Designing a nanobody against A-type ATP synthase subunit F

The target is A-type ATP synthase subunit F from a Candidatus Woesearchaeota archaeon, possibly one domain of it: MVNIAVLGPNEFTVGFQLAGVKETIEVSPEPLKDIEELKKRKDIGIVVVDEKIIESLQEHEREQIEDSVDPVFIPLSTKVEQDSLKRLIKKSIGVELWS

The starting binder is a 126-residue nanobody: EVQLVESGGGLVQPGGSLRLSCAASGFPILRFAMSWVRQAPGKGLEWIGRINILGDISYNPSLKSLVTISRDNSKNTLYLQMNSLRAEDTATYYCARESLPSIILPPNYLSNLKYWGQGTTVTVSS

The site spans the target's V72–L76 strand, the loop that follows, and helical residues including I54, E66, R87 and L88. Numbering is sequential along each chain, without an antibody scheme. Every structure and binding change here is computed, and none is measured. Each design modifies the running best, initially the starting nanobody.

Q: The starting binder has no reliable placement on the target, so D56, in its CDR2 loop, has no assignable contacts. True or false: D56M changes predicted binding very little.

A: False; predicted binding deteriorates, and the substitution is dropped. The variant also lacks a reliable placement, so contacts cannot explain the loss.

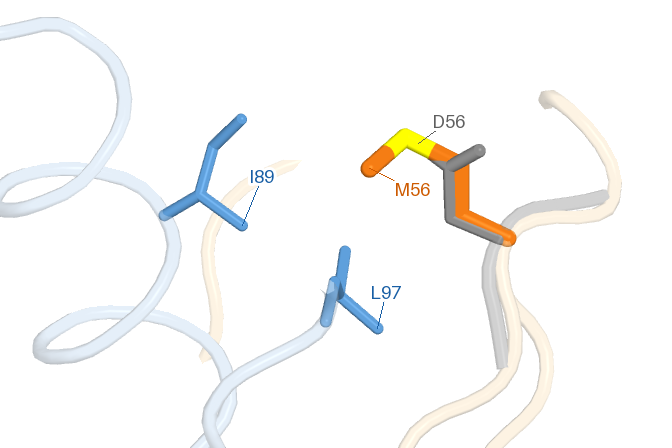
D56M near target I89 and L97, with the old binder laid onto the new pose (old side chain gray, new orange, target residues blue). Here and below, any dashes link polar atoms that lie close in one sampled model; the discussion ignores those that don't recur across predictions.

Q: Binder I104, in CDR3, likewise has no known partners. Briefly: I104E and binding?

A: Predicted binding improves, and this becomes the running best. The binder now settles into place, with E104 hydrogen-bonding to target S77, including its backbone, and resting against V80. Glutamate can accept hydrogen bonds that isoleucine cannot, which probably anchors the loop.

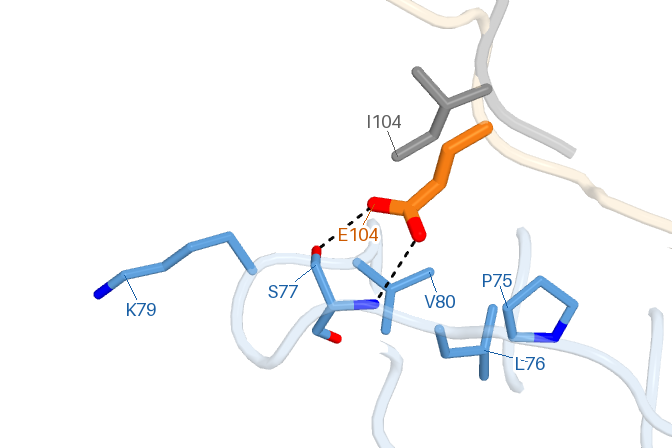
I104E beside target L76, S77 and V80.

Q: In CDR3, binder S99 touches target E66, while E104 holds S77 and V80. Say we engineer in S99E+E104T. Gain, loss, or no real change?

A: A large predicted loss, and the pair is discarded. The binder's position becomes uncertain. E99 may repel target E66, and threonine may fall short of S77, but the effects cannot be separated.

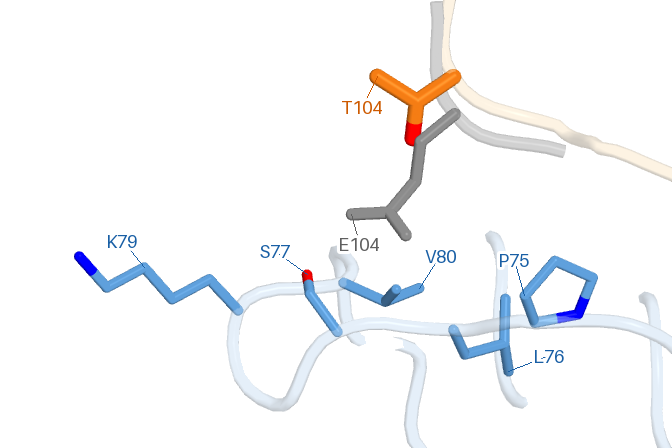
E104T beside target L76, S77 and V80.

Q: Binder L100, in CDR3, nestles among target I54, I65, E66 and P75, and E104 bonds to S77. Could you tell me whether L100V+E104M improves affinity?

A: No, predicted affinity drops sharply, and neither is kept. No dependable binding mode remains. Valine has less reach than leucine and methionine lacks the carboxylate, so either could be responsible.

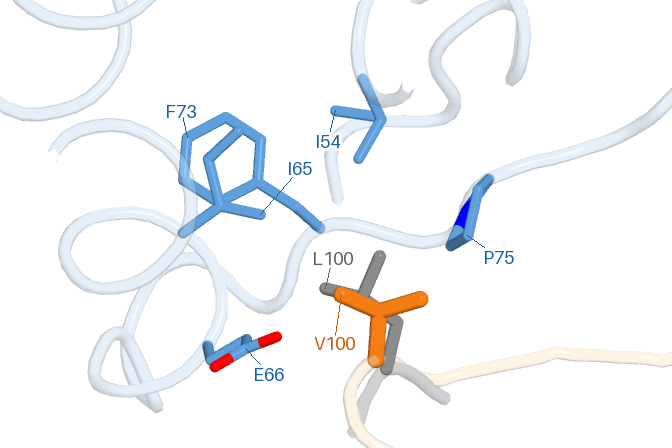
L100V among target I54, I65, E66 and P75.

Q: Binder E104 contacts target S77 and V80. Is the E104S variant a stronger or weaker binder than the running best?

A: Weaker, by prediction, so E104 stays. This substitution alone leaves the placement unresolved. Serine can form hydrogen bonds, but probably lacks the reach or charge needed here.

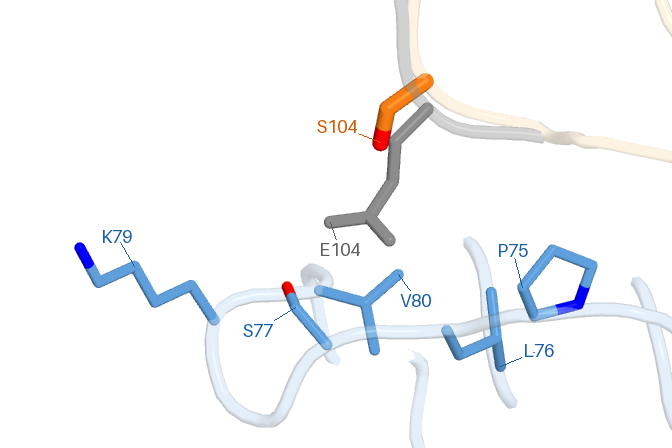
E104S beside target L76, S77 and V80.

Q: Binder S111, in CDR3, makes no lasting contact with the target. True or false: S111K changes binding very little.

A: False; predicted binding improves, and K111 joins the running best. Lysine finds no regular partner either, so the contacts leave this gain unexplained.

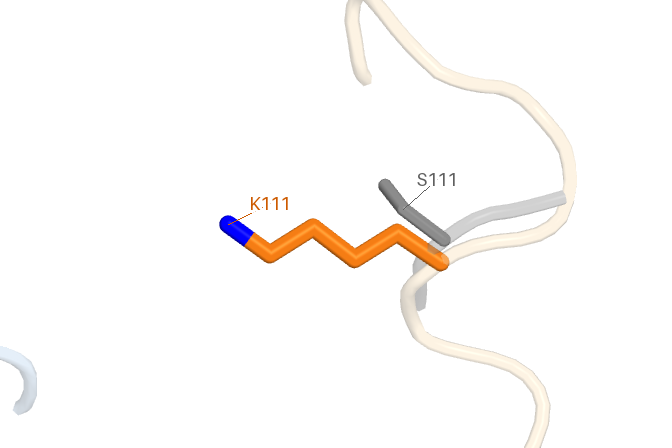
S111K, with no target residue close enough to draw.

Q: Binder S99 now touches and hydrogen-bonds to target E66, while P107, also in CDR3, has no consistent partner. Briefly: S99A+P107R and binding?

A: The pair improves it in the model, and both carry forward. A99 still touches E66 without the hydrogen bond, and R107 gains no stable contact. That bond appears dispensable, though neither substitution can be credited alone.

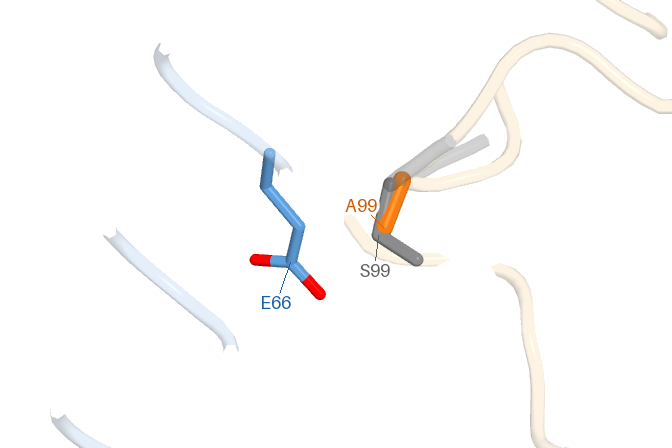
S99A beside target E66.

Q: Binder L100 sits against target I54, I65, E66 and P75. Say we introduce L100F. Gain, loss, or no real change?

A: A predicted loss, so leucine stays. Phenylalanine keeps those neighbors and adds target R62. Despite the added contact, its rigid ring may fit this largely nonpolar patch less comfortably.

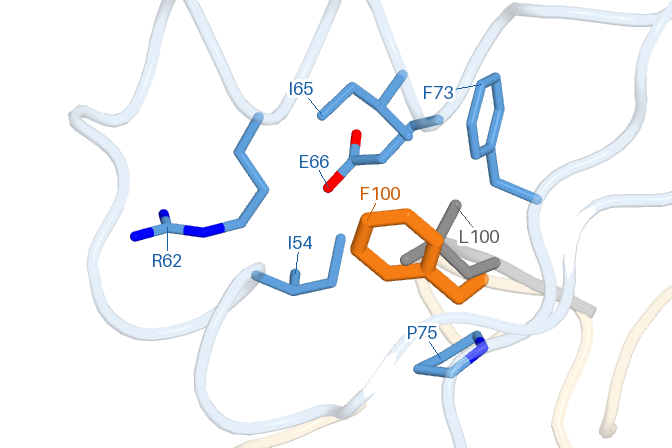
L100F among target I54, R62, I65, E66 and P75.

Q: Binder R31, in CDR1, leans on target W98. Would you tell me whether R31L improves affinity?

A: No, computed affinity drops, and the design is set aside. The binder shifts: L31 meets target I46 and V72, F32 meets V72, and L30 trades target L97 for K91. Binder L54 loses K91, and L100 loses I54. These losses, and binder R71 approaching the similarly positive K91, may outweigh the new packing.

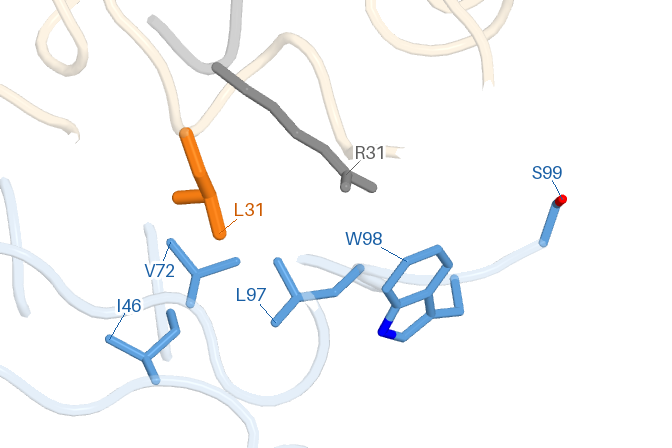
R31L with target I46, V72, L97 and W98.

Q: Binder I103, in CDR3, lies against target L76 and L88. Is the I103S variant stronger or weaker than the running best?

A: Much weaker in the prediction, and it is not kept. The binder no longer has a well-defined position. Small, polar serine probably cannot bridge the two leucines.

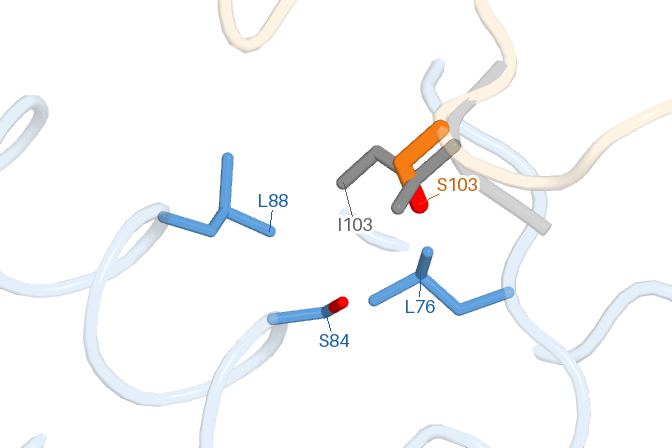
I103S near target L76, S84 and L88.

Q: Binder L54, in CDR2, touches target S84, R87 and K91, with a backbone hydrogen bond to R87; I103 touches L76 and L88. True or false: L54F+I103V changes binding very little.

A: False; predicted binding deteriorates greatly, and both are dropped. F54 keeps its neighbors and adds L88 but loses the hydrogen bond. V103 retains only L76, and binder I53 loses target I74. A larger residue beside a smaller one may upset the fit around L88, though their shares are unknown.

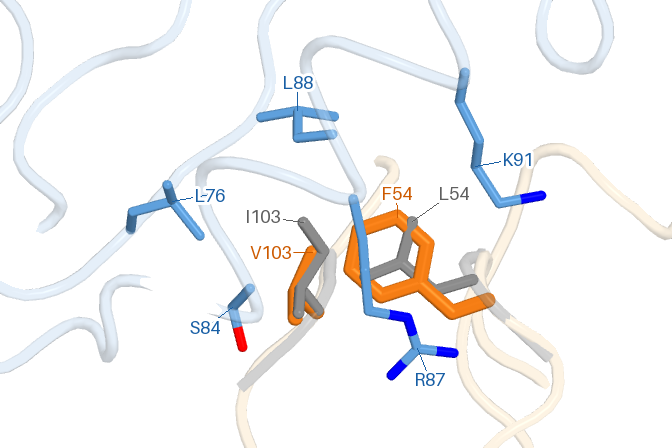
L54F+I103V with target L76, S84, R87, L88 and K91.

Q: Binder I103 spans target L76 and L88. Briefly: I103E and binding?

A: It severely impairs predicted binding, so isoleucine remains. No trustworthy arrangement emerges. Burying a charge between leucines is probably costly; as with serine, the result suggests a need for nonpolar bulk.

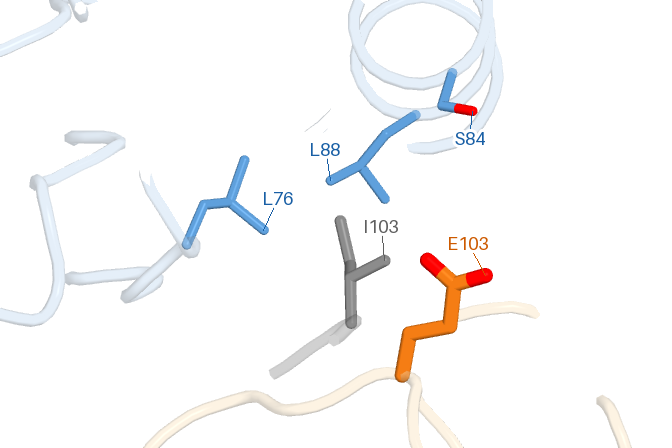
I103E near target L76, S84 and L88.

Q: Binder D56 forms a salt bridge with target R87. E104 bonds to S77, touches L76 and V80, and lies near the target's negative E51. Say we build D56Y+E104A. Gain, loss, or no real change?

A: A large computed loss, and the running best stands. The variant cannot be placed reliably. Removing both carboxylates presumably costs more than any relief of repulsion from E51, but their contributions are not isolated.

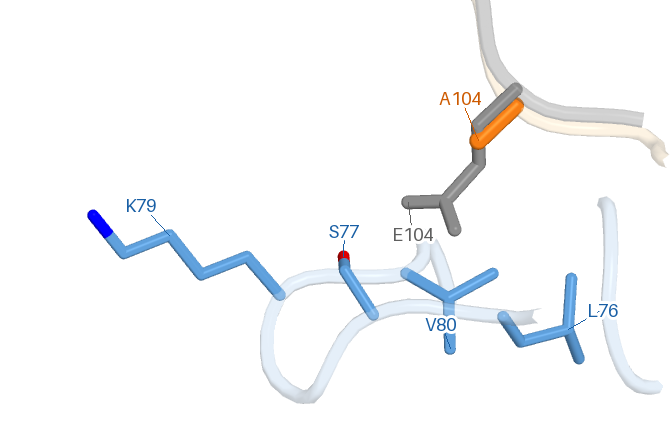
E104A near target L76, S77 and V80, with the variant laid onto the earlier design's pose.

Q: Binder L54 rests along target S84, R87 and K91. Could you say whether L54M improves affinity?

A: No, predicted affinity falls, and leucine is retained. Methionine keeps K91 and R87, including the backbone hydrogen bond, but exchanges S84 for L88. Leucine's branched, less flexible shape may suit this helix better.

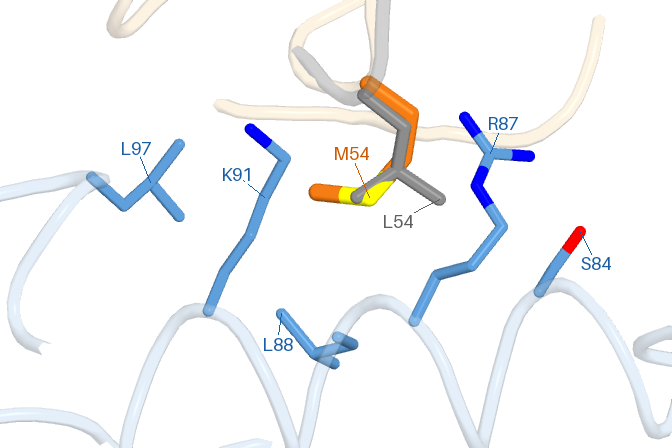
L54M beside target S84, R87, L88 and K91.

Q: Binder L30, in CDR1, touches target L97, and P101, in CDR3, covers V72 and I74. Is L30G+P101K stronger or weaker than the running best?

A: Far weaker, as modelled, and both are rejected. The binding mode becomes uncertain. Lysine replaces a rigid ring with a flexible, charged chain at a nonpolar patch, a plausible cause, though glycine may also loosen CDR1.

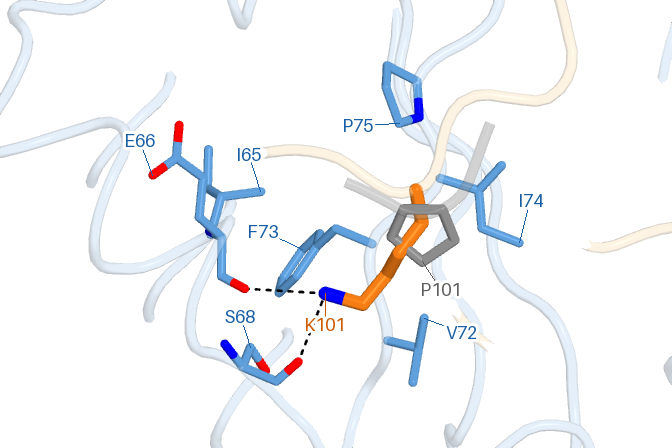
P101K near target V72, F73, I74 and P75.

Q: Binder R31 contacts target W98, while N108, in CDR3, has no regular partner. True or false: R31G+N108D changes binding very little.

A: False; predicted binding improves, and the pair enters the running best. Neither new residue holds a persistent contact, and binder L30 loses target L97. The contacts do not explain the gain or show which substitution supplies it.

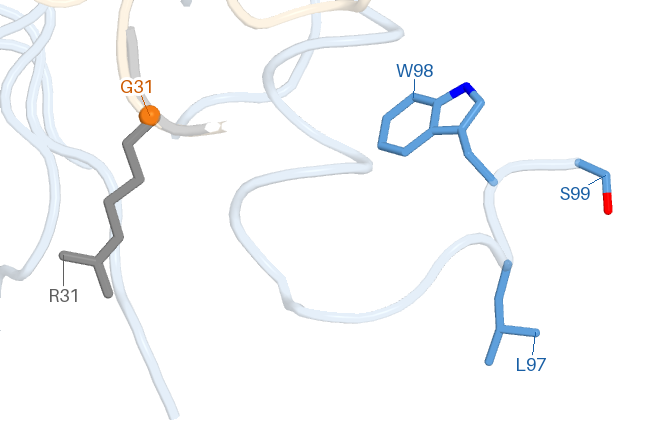
R31G near target L97, W98 and S99.

Q: Binder E104, near target E51, lies against L76, S77 and V80 and hydrogen-bonds to S77. Briefly: E104Y and binding?

A: It greatly impairs predicted binding, and glutamate stays. Tyrosine only grazes L76, S77 and V80. Binder P28 and F32 gain target V69 and L54 gains L88, but L100 loses I54 and I103 loses L88. Losing the S77 bonds probably unsettles the rest of CDR3.

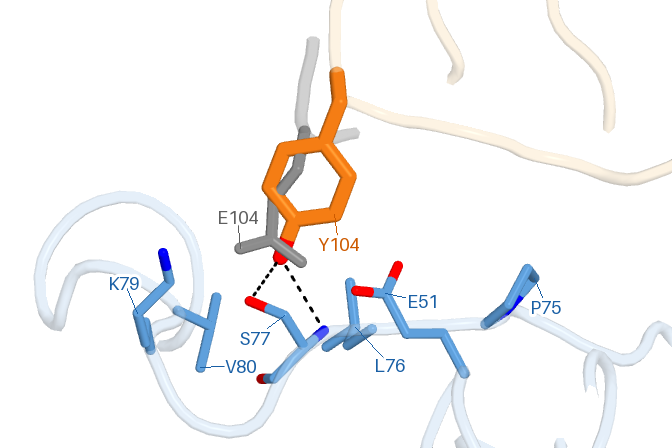
E104Y with target E51, L76, S77 and V80.

The best design overall carries R31G+S99A+I104E+P107R+N108D+S111K. It is predicted to bind far better than the start, with moderate confidence in its interface.

Its sequence is: EVQLVESGGGLVQPGGSLRLSCAASGFPILGFAMSWVRQAPGKGLEWIGRINILGDISYNPSLKSLVTISRDNSKNTLYLQMNSLRAEDTATYYCAREALPSIELPRDYLKNLKYWGQGTTVTVSS

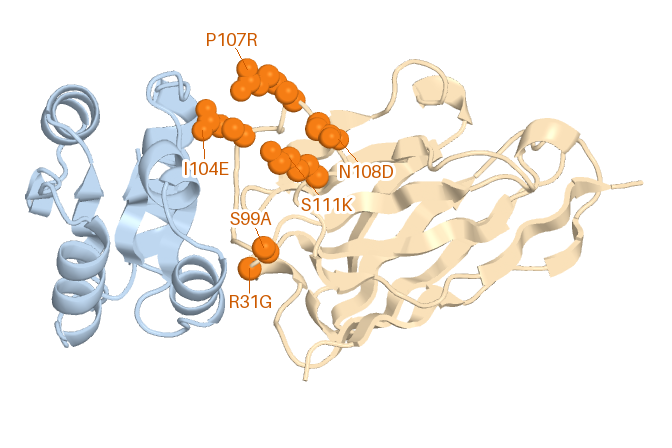
The final complex, with the target pale blue, the binder pale orange, and side chains that differ from the start as orange spheres.

The predictions favor a nonpolar CDR3 surface with a polar anchor. That anchor is binder E104, bonded to target S77; every design replacing it fares worse. Binder L100 fills the patch around target I54, I65 and P75, P101 covers V72 and I74, and I103 bridges L76 and L88. Small A99 is accepted beside target E66, which forms a salt bridge with binder K114. In CDR2, I53 meets target I74, L54 lies against S84 and R87, and acidic D56 pairs with R87. Binder I53 and K114 are never varied, and P101 only in a pair, so their requirements are less certain.

The predictions argue against polar residues at binder position 103, serine or tyrosine at 104, an aromatic ring at 100, leucine at 31, and methionine at 54 or 56. They favor preserving the aliphatic fit and the S77 hydrogen bonds, while leaving room for change at loop positions outside that core.